# A minibinder for the saccharopine dehydrogenase related protein of Limosilactobacillus

Target sequence: MEGPFAIVNQHQDQLTAALKARMAPAPVAVYPQFAHELPDHAVLCWLAPLQAPVDELVMGLVQLVDAGKAPTKIVMLAAAGICDDVDQAGLKQLYGDDYTDLVFAHQYAVKMVDELEIPYTVIRVPQITAQEGAAVLTAENQPLASLTVSQDQMVTTLTTAMTTDQLINQSVGLSNEVN

Starting binder sequence: MRFDFDRYDYDRFDFDEFDDYVDYFIDRGYLRDPRRFRRRYRRIRDFFRELRREYGGDSENRRSLARLFVRVFLDLLREYFRDERRFRRFVRYR

Backbone model:
């Protein structure tokens, strides 16, 4: 895919910087929110912390599309657990006892992205670590390999989703291999 | 008519109550673009009905889904309300 490339960075500064560096020399514009300044027909990556109020934040994207500023592709970072890929013990480990609010908010946000009828990729991740390691992609309704994911593998997968036609209209889990 | 989000009893949540709110606001002309609002509302409601059917056997899930639905509904309503001051009179503490 050829740009323009844009990142909506909602408090994922480290990941945003790493992704922008990986995509060089292709220019990547970074925005703190969904806004009219976004280029038309962008390949748009939405990065937020898993604990963010994504049910509220996704409304900015919906409003952009309604106003005629539709991206050509949406790449969204989302929480592991929204596709029956993490059991109850894992959800409590990742998100605490109140994990249901987070999981349902992400399910809603992903549903809203899907309903835009724009090509998209959802990358579902568990706990992000700086520890290096190989990661594996898993389908919907398949258990994650583990409850951690290396930041480097996230950047690789996000770059692939933004720059190629791979992973179109898919929700994939990304987690570190065990052993 | 007023909706007190801080005092809402999520154990008594009922989608029909919100259907009635939608009809009321549309009939009174409070909303811009009421056809689009109703279409978006119905899609949201149907999605939450499906989630409640799938996960609603657990009371904690039912309360969580109701909280999220109400929050999503109020955000949608605010987006379409013609008059922000009138919206604030409907939604206490918003």
């Amino acid at each position: 895919m050829e740009g323009p490339f844009a990142i909506v960075n909602q408090h994922q500064d480290q990941l945003t910087a790493a992704l922008k560096a990986r995509m060089a020399p292709a220019p990547v514009a970074v925005y703190p929110q969904f806004a009219h300044e976004l280029p038309d027909h962008a390949v748009l990556c939405w990065l937020a912390p898993l604990q963010a109020p994504v049910d509220e934040l996704v409304m900015g994207l919906v409003q952009l599309v309604d106003a005629g500023k539709a991206p050509t592709k949406i790449v969204m970072l989302a929480a592991a657990g929204i596709c029956d890929d993490v059991d109850q013990a894992g959800l409590k480990q990742l998100y605490g006892d109140d994990y249901t609010d987070l999981v349902f908010a992400h399910q809603y946000a992903v549903k809203m992205v899907d309903e835009l009828e724009i090509p998209y990729t959802v990358i579902r991740v568990p706990q992000i670590t700086a520890q290096e390691g190989a990661a594996v992609l898993t389908a919907e309704n398949q258990p994650l390999a583990s409850l951690t994911v290396s930041q480097d593998q996230m950047v690789t997968t996000l770059t692939t989703a933004m720059t190629t036609d791979q992973l179109i209209n898919q929700s994939v889990g990304l987690s570190n291999e065990v052993n | 008519m007023r909706f007190d989000f801080d005092r809402y009893d999520y154990d008594r949540f009922d989608f029909d109550e919100f259907d009635d709110y939608v009809d009321y606001f549309i009939d009174r002309g409070y909303l811009r673009d009421p056809r689009r609002f109703r279409r978006r509302y119905r899609r949201i409601r149907d999605f939450f009905r499906e989630l409640r059917r799938e996960y609603g056997g657990d009371s904690e899930n039912r309360r969580s889904l109701a909280r999220l639905f109400v929050r999503v509904f109020l955000d949608l309503l605010r987006e379409y309300f013609r008059d922000e001051r009138r919206f604030r009179r409907f939604v206490r503490y918003r």

The structures and binding effects described here were all computed, and however plausible they seem, none was measured.

## Around target Phe104, and a binder loop

The starting design served as the reference, the best design so far, against which a mutant was judged. The first mutant had leucine in place of Asn61, a residue of the binder's third helix that rested against target Phe104. Predicted binding was greatly reduced, and the model could no longer place the binder with confidence. Leucine is usually a good neighbor for an aromatic ring, so the old contact did not explain the loss. The smaller size or polar amide of asparagine may have mattered.

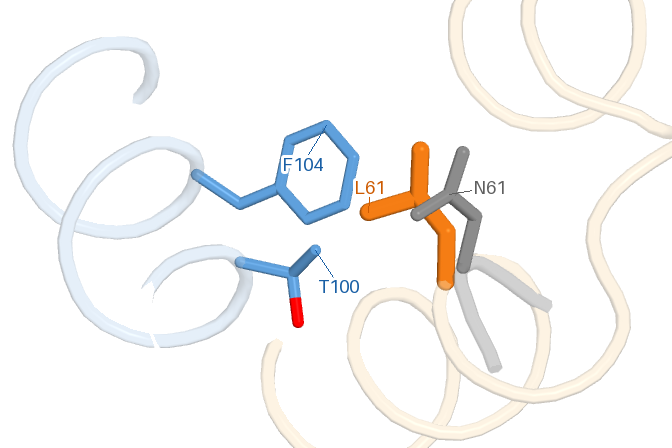
Leucine (orange) in place of binder Asn61 (gray), laid onto the reference pose, with target Thr100 and Phe104 in blue. Each close-up shows one of several predicted models, with close polar atoms joined by dashes; only those that persist from model to model count as bonds in the text.

The next swap put isoleucine in place of Val91, which lay in a binder loop and had no lasting contact with the target. Predicted binding was essentially unchanged. Isoleucine made no regular contact either, and an extra carbon away from the interface presumably had little to act on. Valine was retained.

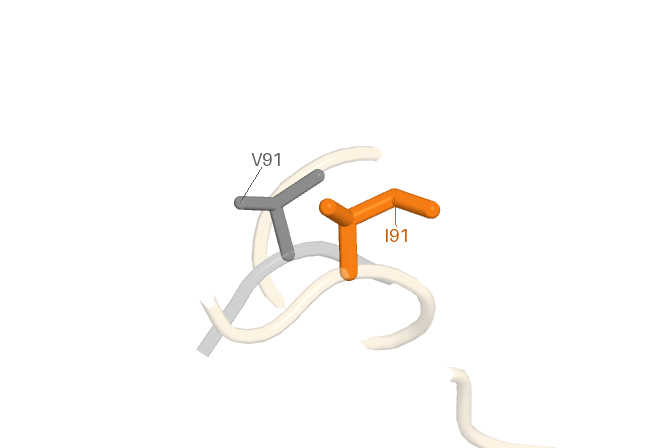
Isoleucine in place of binder Val91, with no target residue near enough to be drawn.

Another mutant returned to the contact with target Phe104, using aspartate in place of binder Asn61. Computed binding went down sharply, and no reliable pose emerged. Aspartate has nearly the shape of asparagine but carries a negative charge, which may have been unwelcome beside the ring. Since both a hydrophobic and an acidic replacement fared badly, the position seemed to prefer a small, neutral, polar side chain.

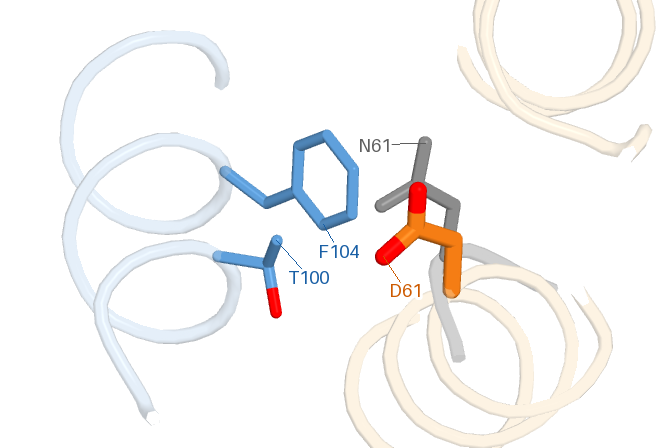
Aspartate in place of binder Asn61, beside target Thr100 and Phe104.

Two swaps were then combined: valine in place of Leu51, in the binder's second helix, and lysine in place of Ser64, in its third. Leu51 had only grazed target Phe104 and Gln107, whereas Ser64 lay against target Phe104 and hydrogen-bonded to Thr100 and to both the side chain and backbone of Asp101. By the model, this mutant was far less likely to bind, and its position on the target was uncertain. A long lysine may not have fitted where serine sat so close, and valine is less suited to helices than leucine. Either swap could have been responsible.

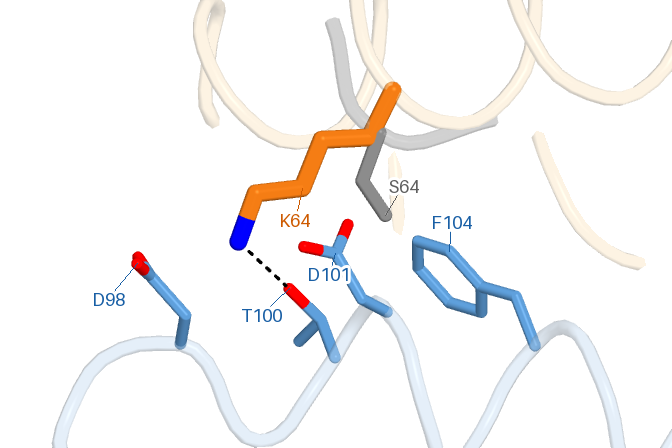
Lysine in place of binder Ser64, among target Asp98, Thr100, Asp101 and Phe104.

## Around target Tyr108 and Glu115

In the binder's second helix, asparagine was tried in place of Arg43, which made only glancing contact with target Glu115. The swap was expected to reduce affinity. Asn43 still brushed Glu115, but elsewhere binder Ser64 lost its hydrogen bond to target Thr100, and binder Leu68 lost contact with target Ala105. Asparagine tends to destabilize the middle of a helix, so it may have shifted the way the binder sat. Arg43 stayed in the reference.

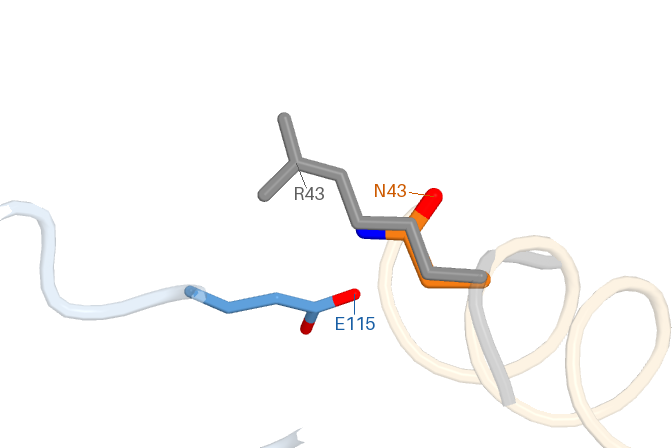
Asparagine in place of binder Arg43, near target Glu115.

The following mutant carried leucine in place of Phe47 and alanine in place of Leu68. Binder Phe47, on the second helix, had pressed against target Gln107, Tyr108 and Lys111, while Leu68, on the third, had covered target Asp55, Phe104 and Ala105. Predicted binding fell steeply, leaving no dependable model of the complex. Both swaps removed nonpolar bulk, and alanine in particular could have left a cavity, but their effects could not be separated.

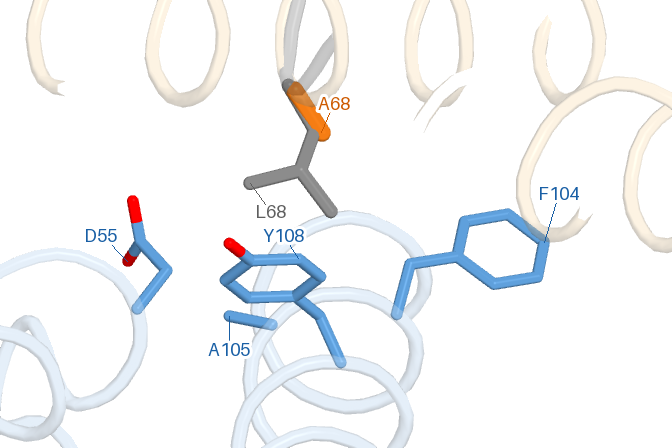
Alanine in place of binder Leu68, laid onto the reference pose with target Asp55, Phe104, Ala105 and Tyr108.

Next came glutamate in place of Phe47 together with proline in place of Ser64. These replaced the binder's ring against target Gln107, Tyr108 and Lys111 and its hydroxyl beside target Thr100 and Asp101. The pair was expected to reduce affinity severely, and the model settled on no convincing pose. Glutamate brought a charge to a site of nonpolar packing, while proline lacks a hydroxyl and disrupts helical backbone hydrogen bonds. Either might have been enough.

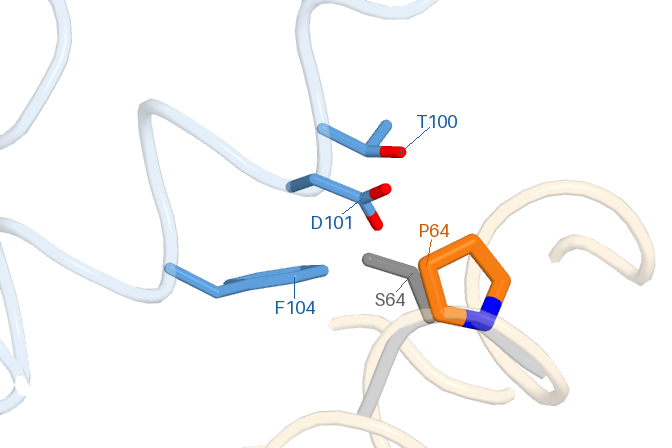
Proline in place of binder Ser64, laid onto the reference pose with target Thr100, Asp101 and Phe104.

A further mutant had isoleucine in place of Phe47, the neighbor of target Gln107, Tyr108 and Lys111, and serine in place of Glu79, a third-helix residue that had leaned on target Gln63. Computed binding went up, and this mutant became the reference, with both swaps carried forward. Ile47 lay against target Tyr108, Lys111 and Met112, while Ser79 had no persistent partner.

The binder's second helix also gained contacts: Ile44 with target Tyr108, Leu51 with target Gln107, and a salt bridge from Glu50 to target Lys111. Meanwhile, binder Tyr55 lost a hydrogen bond to target Asp84, and binder Ser64 lost those to target Thr100 and the Asp101 backbone. The compact isoleucine may have let the second helix settle closer, although removing a negative charge at position 79 could also have helped on this acidic target.

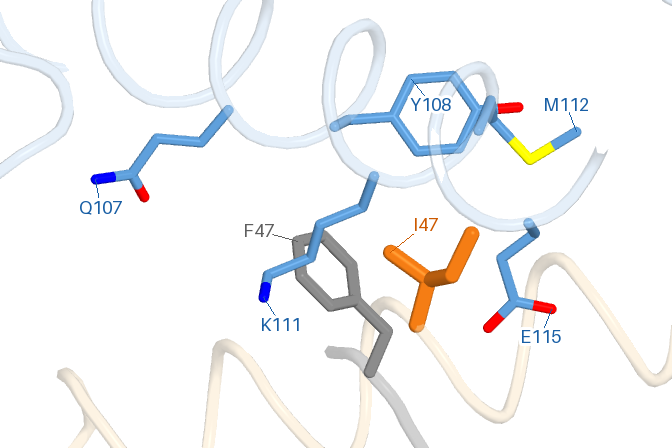
Isoleucine in place of binder Phe47, among target Gln107, Tyr108, Lys111, Met112 and Glu115.

## The charged contacts and their neighbors

The new reference received tyrosine in place of Glu50 and glutamate in place of Arg71. Binder Glu50 had formed a salt bridge with target Lys111, and binder Arg71, on the third helix, one with target Asp55. The model found this mutant much less likely to bind and gave no trustworthy pose. Neither replacement could maintain its salt bridge, and Glu71 would have faced a like charge, but this mutant alone could not show which mattered more.

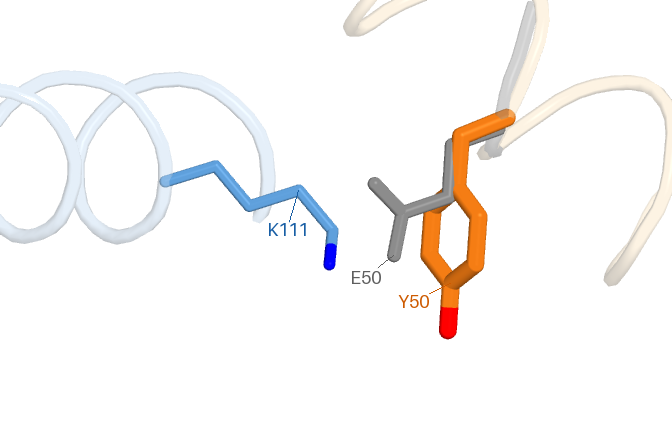
Tyrosine in place of binder Glu50, laid onto the reference pose beside target Lys111.

Phenylalanine was then tested in place of Ile44, which sat on the binder's second helix against target Tyr108. Predicted binding was reduced. Phe44 still met Tyr108, and binder Asp75 came into contact with target Glu56. The larger ring may have nudged the binder and pressed these acidic side chains together. Ile44 was kept.

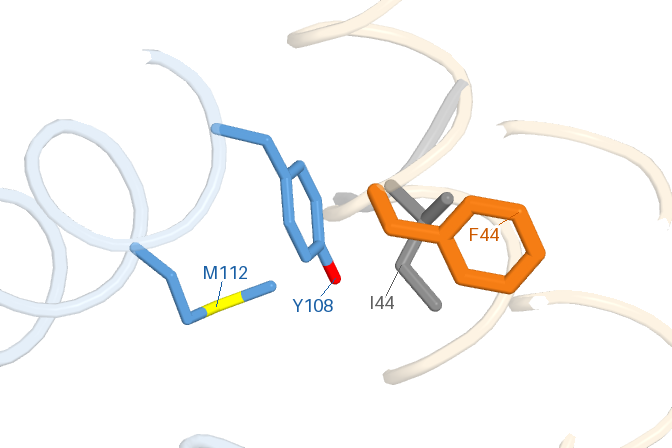
Phenylalanine in place of binder Ile44, beside target Tyr108 and Met112.

Earlier along the same helix, glutamine was put in place of Arg36, which only just reached target Asp66. Computed binding stayed about level. Gln36 skimmed Asp66 in the same way, suggesting that the positive charge had contributed little at so loose a contact. The reference retained arginine.

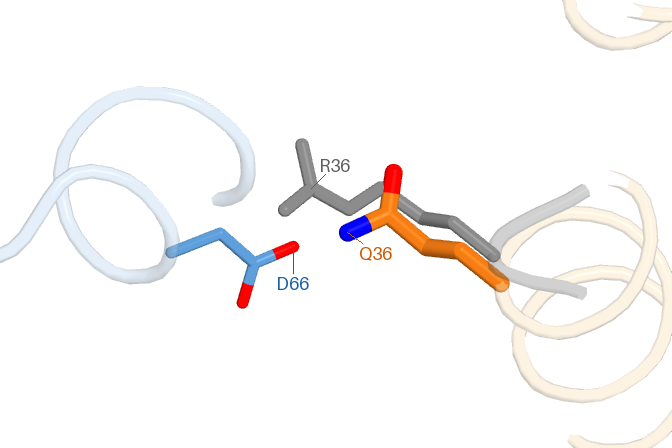
Glutamine in place of binder Arg36, near target Asp66.

On the binder's third helix, the next mutant had tyrosine in place of Arg67, the salt-bridge partner of target Asp101. This swap was expected to reduce affinity. Tyr67 found no stable contact, although binder Ile47 now reached target Glu115. The added packing apparently did not make up for the lost charge pair, and Arg67 remained.

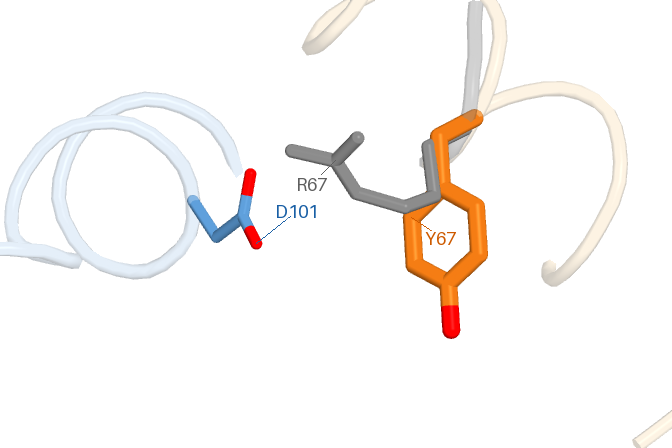
Tyrosine in place of binder Arg67, near target Asp101.

Glutamate in place of binder Arg71 was next examined alone, altering only the partner in the salt bridge with target Asp55. Computed binding dropped drastically, and the binder had no well-defined placement. Turning an attraction into a repulsion was the likely cause. This swap was thus sufficient to account for the result of the earlier double mutant, which left the effect of tyrosine at binder position 50 unknown.

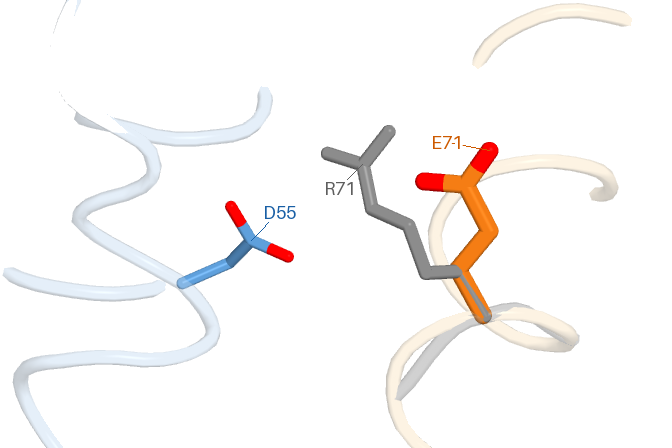
Glutamate in place of binder Arg71, laid onto the reference pose beside target Asp55.

Methionine in place of Ser64 was then paired with histidine in place of Arg71. In the reference, binder Ser64 nestled against target Thr100 and Phe104 and hydrogen-bonded to Asp101, while binder Arg71 bridged to target Asp55. Predicted binding was heavily reduced, again without a credible pose. Methionine is larger than serine and has no hydroxyl, and histidine is shorter than arginine and mostly uncharged at neutral pH. Both polar links were probably compromised, in unknown proportion.

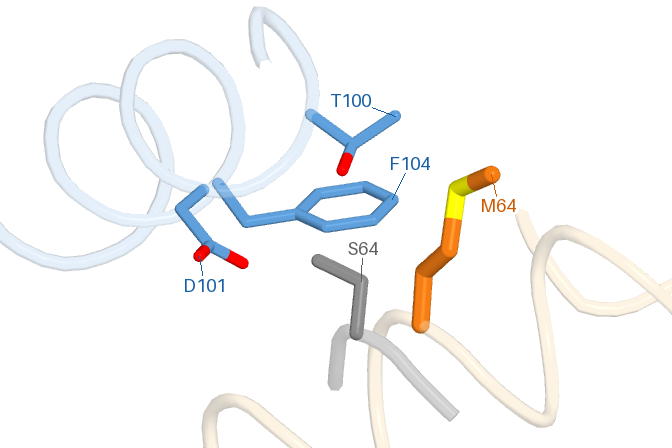
Methionine in place of binder Ser64, among target Thr100, Asp101 and Phe104.

## Beside target Met112 and Glu115

Glutamine was introduced in place of Arg43, the second-helix residue of the binder that brushed target Glu115. The swap was expected to enhance affinity, and the mutant became the reference. Gln43 lightly touched target Met112 and Glu115, and binder Arg36 now rested against target Asp66. These modest changes did not clearly explain the gain. Asparagine, which also removed the charge, had lowered computed binding, so the greater length and helical preference of glutamine may have counted. The two amides were, however, tested in different references.

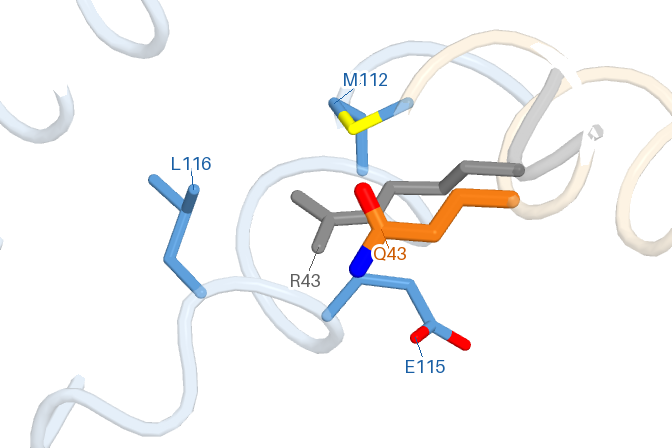
Glutamine in place of binder Arg43, near target Met112, Glu115 and Leu116.

That design was given tyrosine in place of Gln43 and alanine in place of Leu68. Binder Gln43 had sat at the fringe of target Met112 and Glu115, while binder Leu68 lay against target Asp55 and Phe104. By the model, the mutant was far less likely to bind, and no clear pose was found. Both mutants containing Ala68 had now suffered large predicted losses, which suggested a need for the leucine's bulk. That swap was never made alone, however, and the tyrosine could have contributed.

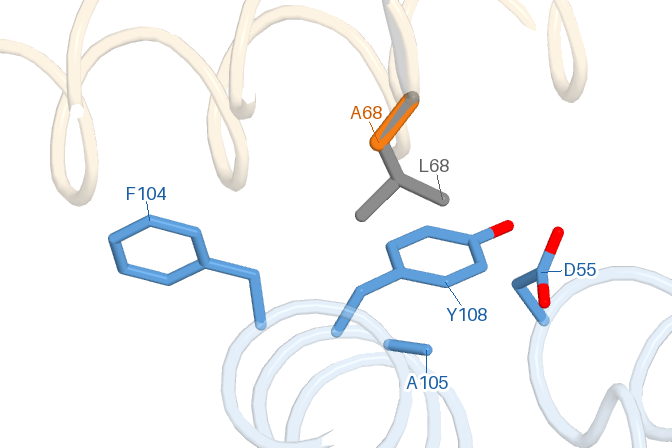
Alanine in place of binder Leu68, laid onto the reference pose with target Asp55, Phe104, Ala105 and Tyr108.

## What the predictions favored on this target

The best design overall had glutamine in place of Arg43, isoleucine in place of Phe47 and serine in place of Glu79. Its predicted binding was much improved over the start, and its interface was modelled with confidence.

Final binder sequence: MRFDFDRYDYDRFDFDEFDDYVDYFIDRGYLRDPRRFRRRYRQIRDIFRELRREYGGDSENRRSLARLFVRVFLDLLRSYFRDERRFRRFVRYR

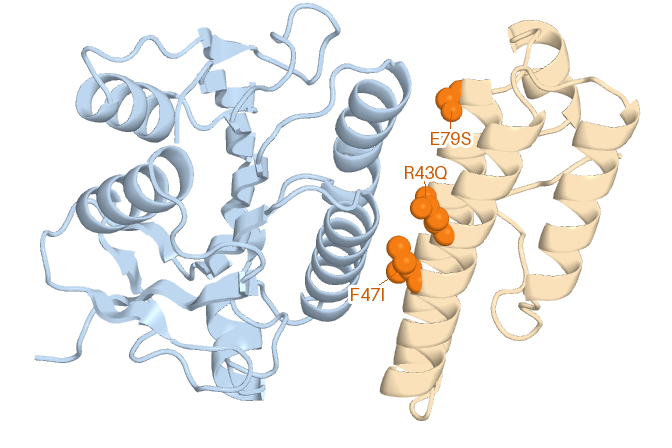
The whole final complex, with the target in pale blue, the binder in pale orange and the side chains that differ from the start as orange spheres.

The predictions favored nonpolar cover for target Phe104 and Tyr108. Binder Tyr55, Leu65 and Leu68 lay against the former, and Ile44, Ile47, Phe48 and Val72 against the latter, with both isoleucines also reaching target Met112. Larger was not necessarily better: isoleucine was preferred to phenylalanine at binder position 44 and, alongside Ser79, at position 47. Small polar residues suited binder positions 61 and 64 beside target Phe104, although Ser64 was only ever changed in combination.

Around this core, the model favored complementary charges. Binder Arg71 paired with target Asp55 and binder Arg67 with target Asp101, and single swaps supported both. Salt bridges from binder Glu50 to target Lys111 and from binder Arg40 to target Asp66 appeared in the final model but were not tested individually. Glutamine was the preferred residue among those tried at binder position 43.

The clearest things to avoid, by these predictions, were an acid opposite target Asp55, leucine or aspartate at binder position 61, and loss of the positive charge opposite target Asp101. Shrinking binder Leu68 or replacing binder Ser64 also appeared risky, on less direct evidence.